Client: The target is ribosome-associated inhibitor A from Vibrio, possibly one domain of it, with this sequence: MKLNITGKNIDVTSAIRNHIESKFKKLEKWQVDLISCQATFSEEPNKQKKFEASIRVPKGQLTASAVHEDLYVAINEVEQKLGRQLNKYSHKHEAKRGVTPIPLEEE
The binder is an antibody Fv, each chain numbered sequentially from its first residue, and the starting heavy and light chains are: VH: QVQLQESGPGLVQPSQSLSITCTVSGFSLTSYIIHWVRQSPGKGLEWLGVIAYSGGTEYNAAFISRLSISKDNSKSQVFFKMNSLQTNDTAIYFCVRDLYFSFALAYWGQGTLVTVSA VL: DVLMTQTPLSLPVSLGDQASISCRSSQTLSEGLSWPFLEWYLQKPGQSPKLLIYKASTRFSGVPDRFSGSGSGTDFTLKISRVEAADLGVYYCFQTFHDPLTFGGGTKLEIK

Folding the sequences together gives this model.
């Protein structure tokens, strides 16, 4: 999955980029045409990390964010939130054909 | 250097189809998405649709019944086709590459004027 | 469709003045994110539109820092701290959150 990943006052290291790309690859299982995907991470007060992402799909913009002291936990949380939205989106657009939604993945 | 150039017919008669070719250079259509926008005196700037790097499309609902966007990655060309033109479709038509999956319309072609008149 | 209302329609200025252009959307342009899906463009006579600002406040590469964007929810502002001749033209806001994507009607920045 191709993503625009930016950091506010935090360097986007290859380790961070690889983790985000690996987690977000799981979102491809929904077989939804992902037109664009962008993510931003930043440092918040009290050593919290914020991770935010948006995905453009046909006729929709799916968004999620999470704050956690561990950036990798925040990334996982956002991936799960987007997965639930993609599941709902996939079901809505496949309802005419009777397609059963793909269950959300547990981490 | 990123460049986009539209090539269209100039003049079209009412009820006929419009075909515009956008030729791109300085980047690969397998890695970037292309938007289509038009500008007319009556309606200003209107977003028409987009084709993703994967070939997936999204159309403005007002045009979806008569608009088709396709591409040939090997020729670096994006194709815009719109059926059933009327005089209020007279506009300058642009192809646009976004910044990088952000829907920020960073790189515009020069545009091609399409006039629809009897 | 989301309506993007720009005010004023025409903004006469003297060179060196500050200019302020407003854009209001009929629906919020963000949902739980720190940035709204709003952009600003300048179109000079005879040219294609040029991207100035995206995410409401982020300047595109090469855009001078006298351009600044702000706002959230439904109310957005573009400010030019000291207007130069090169800044004259029509400014458009653009929202990329709701389908279809929609532009504002434009604000013409012109000399008094």
């Amino acid at each position: 999955m191709k993503l625009n990943i930016t950091g506010k006052n935090i360097d986007v290291t290859s380790a961070i980029r690889n983790h985000i790309e690996s987690k977000f690859k799981k979102l491809e299982k929904w077989q939804v045409d992902l037109i664009s995907c962008q993510a931003t991470f930043s440092e918040e007060p009290n050593k919290q990390k914020k991770f935010e992402a948006s995905i453009r799909v046909p006729k929709g913009q799916l968004t999620a964010s999470a704050v956690h002291e561990d950036l990798y936990v925040a990334i996982n949380e956002v991936e799960q939130k987007l997965g639930r939205q993609l599941n709902k989106y996939s079901h809505k657009h496949e309802a005419k054909r009777g397609v059963t939604p793909i269950p959300l993945e547990e981490e | 250097q990123v460049q986009l150039q539209e090539s269209g017919p100039g003049l079209v008669q009412p009820s006929q189809s419009l075909s515009i070719t956008c030729t791109v250079s300085g980047f690969s259509l397998t890695s970037y998405i292309i938007h289509w926008v038009r500008q007319s005196p009556g309606k200003g700037l209107e977003w028409l649709g987009v084709i993703a790097y994967s070939g997936g499309t999204e159309y403005n609902a007002a045009f979806i019944s008569r608009l088709s966007i396709s591409k040939d990655n090997s020729k670096s060309q994006v194709f815009f086709k719109m059926n059933s033109l009327q005089t209020n479709d007279t506009a300058i038509y642009f192809c646009v590459r976004d910044l990088y999956f952000s829907f920020a319309l960073a790189y515009w072609g020069q545009g091609t004027l399409v006039t629809v008149s009897a | 469709d989301v309506l993007m209302t720009q005010t004023p329609l025409s903004l006469p200025v003297s060179l060196g003045d500050q200019a302020s252009i407003s854009c209001r959307s009929s629906q919020t342009l963000s949902e739980g994110l720190s940035w709204p899906f709003l952009e600003w463009y300048l179109q000079k006579p005879g040219q294609s539109p040029k991207l100035l600002i995206y995410k409401a406040s982020t300047r595109f590469s090469g855009v001078p820092d006298r351009f600044s964007g702000s706002g959230s929810g439904t109310d957005f502002t573009l400010k030019i701290s000291r207007v130069e001749a090169a800044d004259l033209g029509v400014y458009y806001c653009f929202q990329t959150f709701h389908d279809p994507l929609t532009f504002g009607g434009g604000t013409k920045l012109e000399i008094k």

Consultant: Everything discussed here, structures and rankings alike, comes from computation; no assay has tested whether any of these designs binds.

Client: Take the first loop of the light chain. Is the light Ser34 to Arg variant better than the starting design, worse, or the same for binding the target?

Consultant: Much worse, by prediction. In the starting design, light Ser34 makes two hydrogen bonds to target Glu52, one through its backbone and one through its side chain. With Arg there, the model finds no placement it can trust, so there are no new contacts to read. Arg's charge is opposite to that of Glu52, so charge alone would not predict this; the likelier problem is its much greater size. The starting design stays the best design so far.

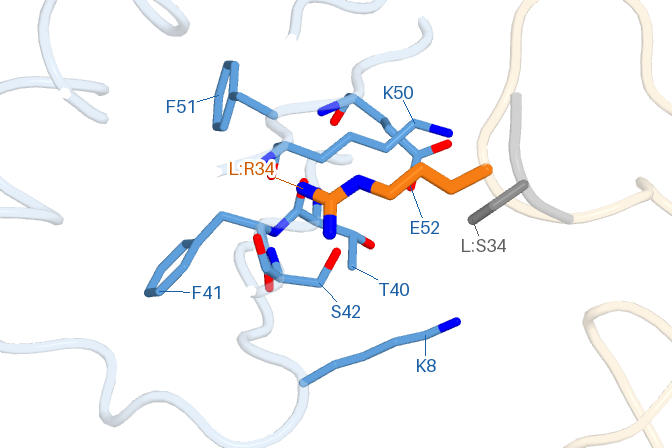
Light Ser34 to Arg laid onto the earlier design's pose, with the old side chain in gray, the new one in orange and target residues including Glu52, Lys50 and Thr40 in blue. Only one of the repeated predictions is pictured each time, with dashes for its possible hydrogen bonds; the text counts only contacts that most of the models share.

Client: Now two changes together in the third heavy loop: heavy Tyr100 to Asn and heavy Phe101 to Gly. Does that variant retain, exceed or fall short of the starting design's binding?

Consultant: It is predicted to exceed it, so it becomes the best design so far. Heavy Tyr100 packs against target Leu3 and Asn4 and gives Asn4 a backbone hydrogen bond; heavy Asn100 keeps only the packing on Asn4. Heavy Phe101 packs on target Lys2 and Ser36, while heavy Gly101 makes a backbone hydrogen bond to Ser36. Contacts are also lost elsewhere, so the tally doesn't explain the gain. Perhaps two smaller residues relieve crowding, but the changes came together and neither can take the credit.

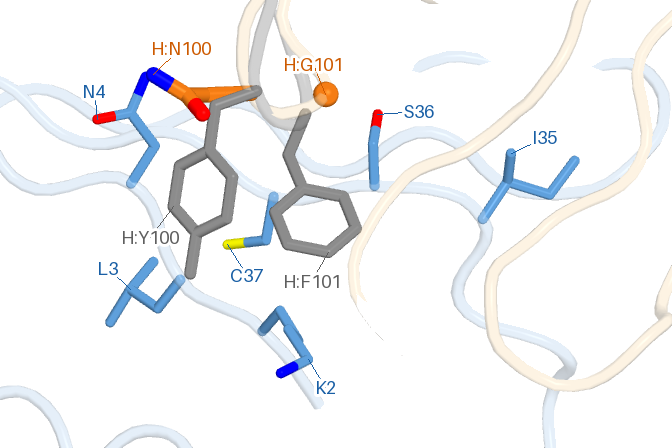
Heavy Tyr100 to Asn and heavy Phe101 to Gly, shown with target residues including Lys2, Asn4 and Ser36.

Client: Staying in that loop, compare the heavy Phe103 to Leu variant with the best design so far. Which binds the target more tightly?

Consultant: The Leu variant, according to the model, and it is carried forward. Heavy Phe103 packs on target Ile35 and Arg56; heavy Leu103 keeps only Arg56. Around it, heavy Val50 now packs on Ile35, light Lys55 hydrogen-bonds to target Gln38, and light Phe97 makes a backbone hydrogen bond to Arg56. In exchange, light Thr96 loses its backbone bond to Arg56, and light Asp99 loses its salt bridge with Arg56 and its hydrogen bond to the backbone of Gly60. A plausible reading is that the smaller nonpolar side chain lets its neighbors settle better.

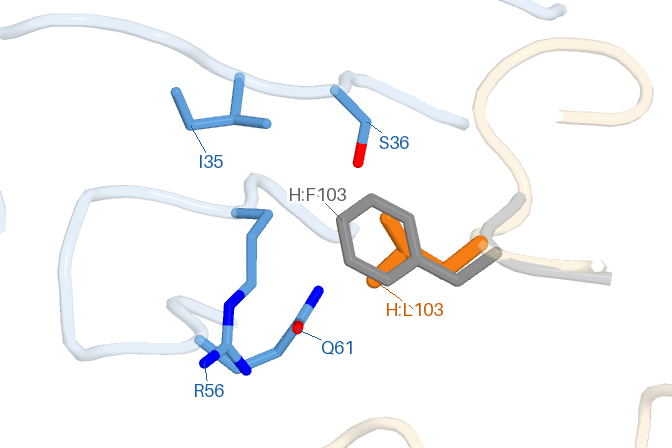
Heavy Phe103 to Leu, shown with target residues Ile35, Ser36, Arg56 and Gln61.

Client: Back in the first light loop, is binding gained or reduced with light Glu31 to Ile?

Consultant: Strongly reduced, the prediction says. Light Glu31 touches the target through its backbone, which hydrogen-bonds to target Thr63; no contact is recorded for its side chain. With Ile, the model no longer commits to a binding pose. The bulky, greasy side chain may sit badly here, though without a reliable pose that is only a guess. The best design so far is unchanged.

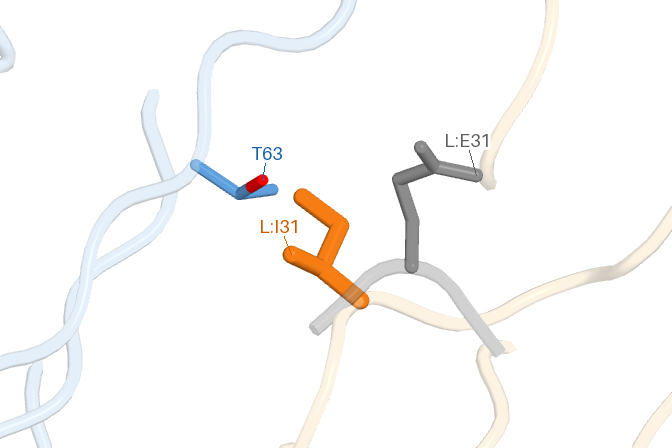
Light Glu31 to Ile laid onto the earlier design's pose, with target residue Thr63.

Client: Next, a pair in the heavy chain: Thr57 to Lys in the second loop and Gly101 to Gln in the third. Is this variant better, worse, or the same as the best design so far?

Consultant: Worse, and by a wide margin in the predictions. Heavy Thr57 has only marginal contact with target Asp33, Ile35 and Pro58, whereas heavy Gly101 makes the backbone hydrogen bond to Ser36. With both changes, neither residue has a dependable placement. Both new side chains are larger and more polar, which may be hard to accommodate, but the pair can't be separated. The variant is dropped.

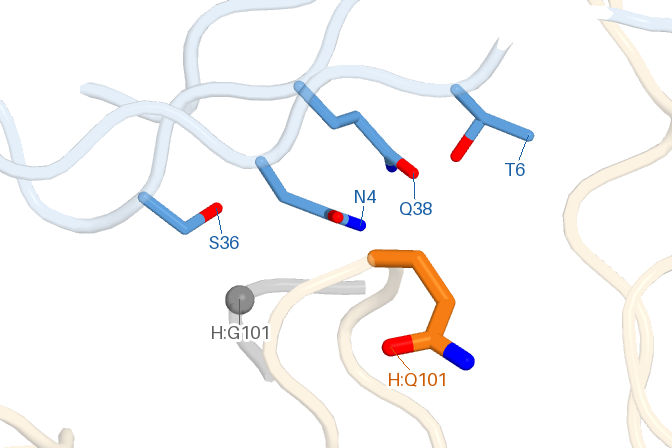
Heavy Gly101 to Gln laid onto the earlier design's pose, with target residues Asn4, Thr6, Ser36 and Gln38.

Client: In the third light loop, does the light Phe97 to Tyr variant retain, exceed or fall short of the binding of the best design so far?

Consultant: It retains it; the two are computed to be about equal. Light Phe97 makes a backbone hydrogen bond to target Arg56 and packs on target Gln61, and light Tyr97 does both as well. The two side chains are both aromatic and close in size, so a near tie makes sense. Phe stays in the best design so far.

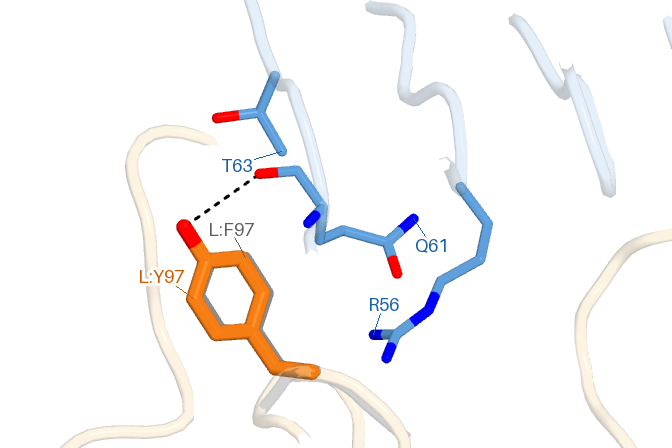
Light Phe97 to Tyr, shown with target residues Arg56, Gln61 and Thr63.

Client: Heavy position 103 now holds Leu. Compare the heavy Leu103 to Val variant with the best design so far: which is the tighter binder?

Consultant: The best design so far, by a large predicted margin. Heavy Leu103 packs on target Arg56; heavy Val103 gives that up and only grazes Ser36. Light Asp99 regains a salt bridge with Arg56, but heavy Glu58 stops packing on Ile35, heavy Asn100 loses a hydrogen bond to Asn4, and light Lys55 loses its bond to Gln38. Val is nonpolar too, but shorter, and probably cannot fill the space that Leu does. Leu stays.

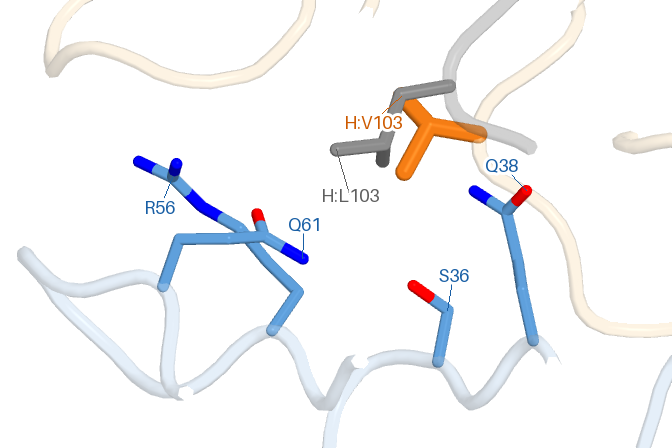
Heavy Leu103 to Val, shown with target residues Ser36, Gln38, Arg56 and Gln61.

Client: In the first heavy loop, is binding gained or reduced with heavy Ser31 to Gln?

Consultant: Neither; the modelled binding is about the same. Heavy Ser31 sits beside target Lys2 with little real contact. Heavy Gln31 makes a backbone hydrogen bond to Lys2, and heavy Asn100 adds one to Asn4. Those extra bonds bring no clear advantage, and the contacts don't say why. Ser is kept.

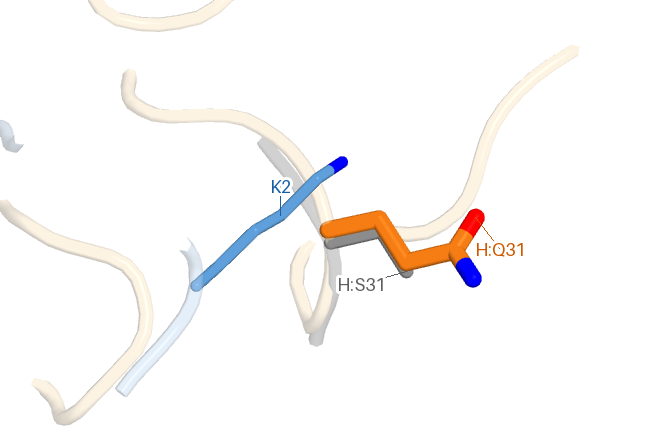
Heavy Ser31 to Gln, shown with target residue Lys2.

Client: Another pair, one in each chain: heavy Tyr53 to Phe and light Phe37 to Ile. Better, worse, or the same as the best design so far?

Consultant: Far worse, as predicted. Heavy Tyr53 packs on target Met1 and Lys2, but heavy Phe53 has only glancing contact with Met1, Leu34 and Ile35. Light Phe37 packs on target Ser54, Gln61 and Thr63, and light Ile37 is left with weak touches. Heavy Val50 and Glu58 also lose contacts, while new ones from heavy Gly101 and Ser102 don't compensate. Losing the Tyr hydroxyl on one side and an aromatic ring on the other could each matter; the variant cannot say which does. It is not carried forward.

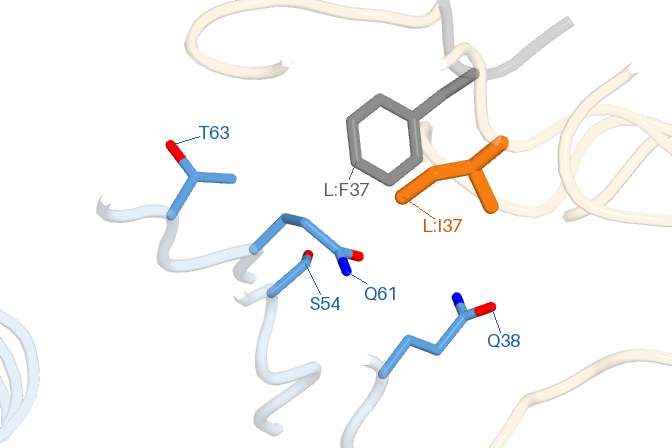
Light Phe37 to Ile, shown with target residues Gln38, Ser54, Gln61 and Thr63.

Client: Heavy position 103 again, this time Leu103 to Tyr. Does it retain, exceed or fall short of the binding of the best design so far?

Consultant: It falls well short in the predictions. Heavy Tyr103 still packs on target Arg56, as Leu does, but the whole pose shifts. Heavy Val50 comes off Ile35, heavy Glu58 loses its salt bridge with Arg56, and heavy Asn100 loses its hydrogen bond to Asn4. Tyr is larger and more polar than Leu, which probably disturbs the surroundings. Leu remains in place.

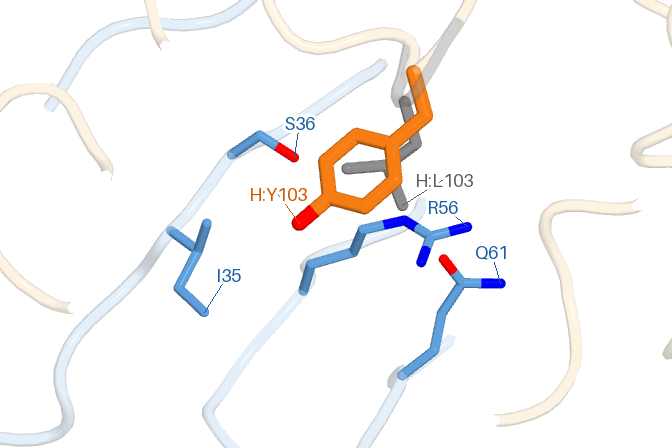
Heavy Leu103 to Tyr, shown with target residues Ile35, Ser36, Arg56 and Gln61.

Client: In the first light loop, compare light Leu33 to Phe with the best design so far: which is expected to bind more tightly?

Consultant: The best design so far; the Phe variant is predicted to be worse. Light Leu33 packs on target Glu52 and Thr63. Light Phe33 packs on both, and on Ala53 and Ser54 too, so its own contacts increase. The losses are nearby: light Glu31 gives up its backbone bond to Thr63, and light Lys55 its bond to Gln38. The larger ring may be pushing the loop out of place. Leu stays.

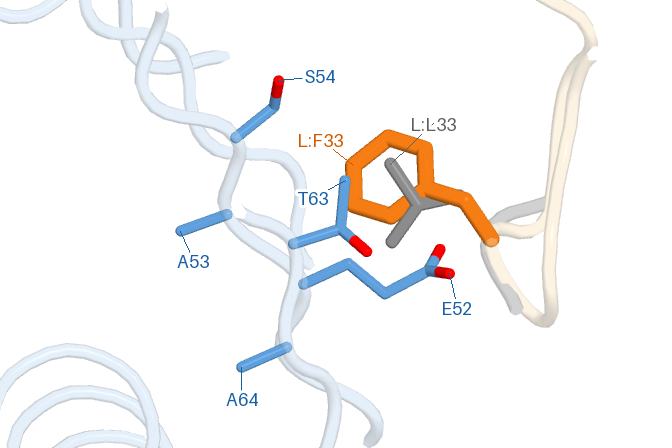
Light Leu33 to Phe, shown with target residues Glu52, Ala53, Ser54, Thr63 and Ala64.

Client: Light position 31 still holds Glu. Is binding gained or reduced with light Glu31 to Gly?

Consultant: Gained, in the model's estimate, and Gly31 joins the best design so far. The backbone hydrogen bond to target Thr63 survives, as it doesn't need a side chain. The one recorded loss is light Trp35's packing on Gln38. Since Ile fared so badly here and Glu's side chain made no recorded contact, the spot seems to favor having no side chain at all.

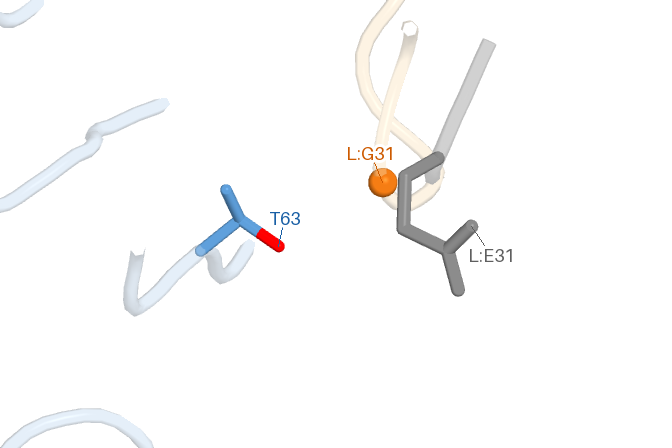
Light Glu31 to Gly, shown with target residue Thr63.

Client: In the second heavy loop, is the heavy Gly56 to Tyr variant better, worse, or the same as the best design so far?

Consultant: Much worse, on the predictions. Heavy Gly56 barely reaches target Asp33 and Ile35, whereas heavy Tyr56 packs on both and on Pro58. Heavy Ile33, light Leu33 and light Trp35 gain contacts too. Against that, heavy Val50 loses Ile35, heavy Glu58 loses its packing on Pro58, and heavy Asn100 loses its bond to Asn4. The bulky ring probably displaces neighbors that were already well placed. Gly is kept.

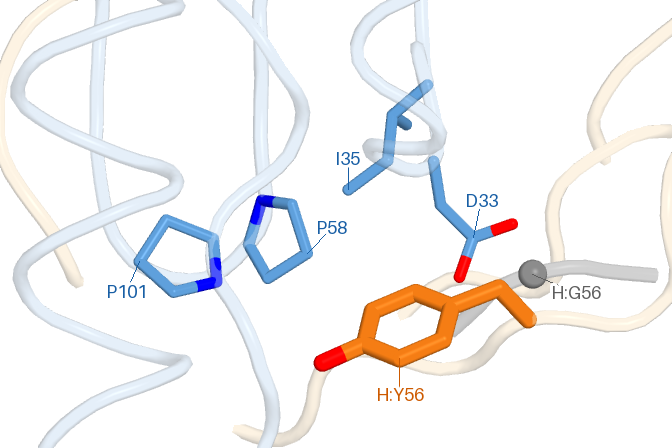
Heavy Gly56 to Tyr, shown with target residues Asp33, Ile35, Pro58 and Pro101.

Client: In the third light loop, does light Asp99 to Gln retain, exceed or fall short of the binding of the best design so far?

Consultant: It retains it, with the two computed as roughly equal. Light Asp99 packs on target Lys59, and so does light Gln99. Asp could in principle pair its charge with Lys59, but no salt bridge appears in the best design so far, which may be why a neutral side chain of similar character does as well. Asp stays.

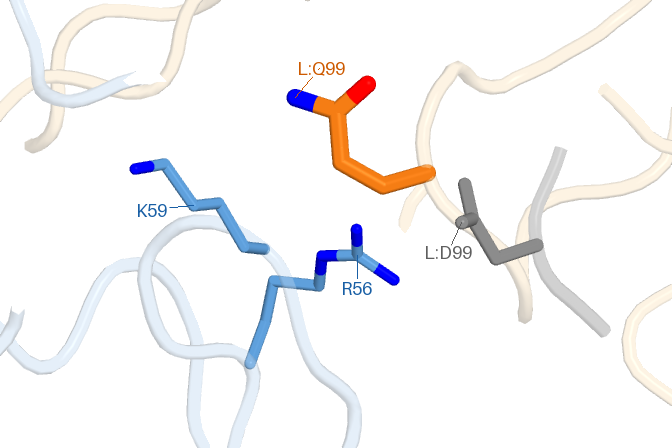
Light Asp99 to Gln, shown with target residues Arg56 and Lys59.

Client: Back to the second heavy loop. Compare heavy Ala52 to Leu with the best design so far: which binds more tightly?

Consultant: The best design so far, by a large predicted margin. Heavy Ala52 packs on target Ile35; heavy Leu52 packs on Ile35 and Asp33. Light Asp99 also gains a salt bridge with Arg56 and a hydrogen bond to the backbone of Gly60. Yet heavy Val50 and Glu58 both stop packing on Ile35, and heavy Asn100 loses its bond to Asn4. Leu is nonpolar like Ala, so size is the likelier fault. Ala stays.

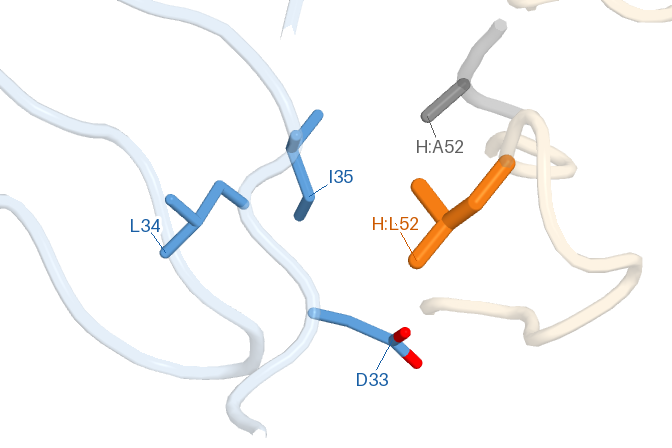
Heavy Ala52 to Leu, shown with target residues Asp33, Leu34 and Ile35.

Client: And light Thr96 to Lys, in the third light loop: is binding gained or reduced?

Consultant: Reduced, the model predicts. Light Thr96 has only slight contact with target Arg56 and Gln61, and light Lys96 has no more. Light Leu33, Trp35 and Phe37 gain packing, but heavy Glu58 loses its packing on Ile35, and heavy Asn100 loses both its hydrogen bond to Asn4 and its packing there. Putting a positive charge near Arg56 is a likely drawback. Thr is kept.

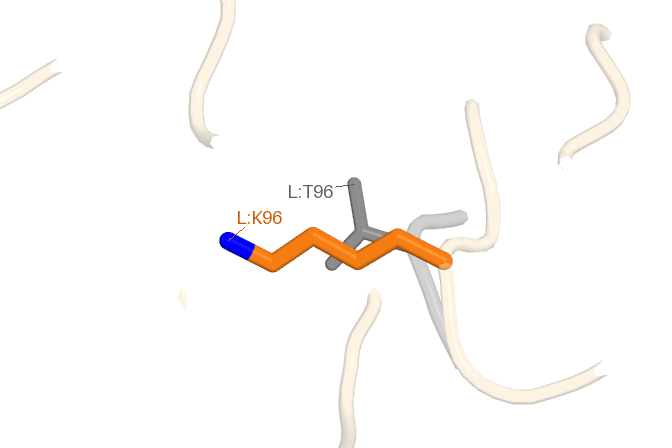
Light Thr96 to Lys, with no target residue close enough to be drawn.

Client: Which design comes out best overall, and what is its sequence?

Consultant: The one carrying heavy Tyr100 to Asn, heavy Phe101 to Gly, heavy Phe103 to Leu and light Glu31 to Gly, predicted to be far better than the starting design: VH: QVQLQESGPGLVQPSQSLSITCTVSGFSLTSYIIHWVRQSPGKGLEWLGVIAYSGGTEYNAAFISRLSISKDNSKSQVFFKMNSLQTNDTAIYFCVRDLNGSLALAYWGQGTLVTVSA VL: DVLMTQTPLSLPVSLGDQASISCRSSQTLSGGLSWPFLEWYLQKPGQSPKLLIYKASTRFSGVPDRFSGSGSGTDFTLKISRVEAADLGVYYCFQTFHDPLTFGGGTKLEIK

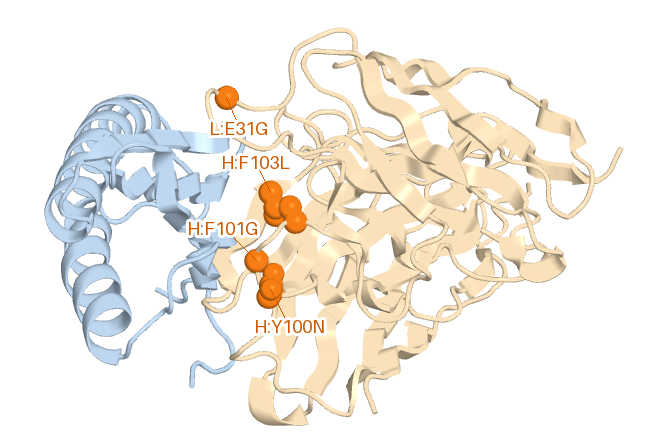
The whole final complex, with the target in pale blue, the binder in pale orange and the side chains that differ from the start as orange spheres.

Client: What, then, does this target want from a binder?

Consultant: The predictions favor a close fit over sheer contact. Around target Ile35, they favor small or modest nonpolar residues at heavy 50 and 52, with heavy Gly56 left bare; Leu at 52 and Tyr at 56 each add contacts of their own and still rank far worse. Heavy Glu58 looks valuable, with a salt bridge to Arg56, a hydrogen bond to the backbone of Lys59 and packing on Ile35 and Pro58, though no change tests it directly.

In the third heavy loop, position 103 favors Leu over Phe, Val and Tyr: nonpolar and mid-sized. Asn100 and Gly101 do well together against Asn4 and Ser36, but their separate shares are unknown. Gln at 101 fails only alongside Lys at 57, so that warning is tentative.

In the first light loop, Gly suits position 31, where the backbone does the work. Ser34 holds Glu52 and does not tolerate Arg, and Leu33 is preferred to Phe. Light Phe37 and heavy Tyr53 both make good packing contacts, but they were changed together, so the importance of each is unsettled.

In the third light loop, position 97 accepts either Phe or Tyr against Gln61, and position 99 accepts Asp or Gln against Lys59. Avoid Lys at 96, near Arg56. Above all, avoid judging a change by its own new contacts: several that gain them are predicted to lose more among their neighbors.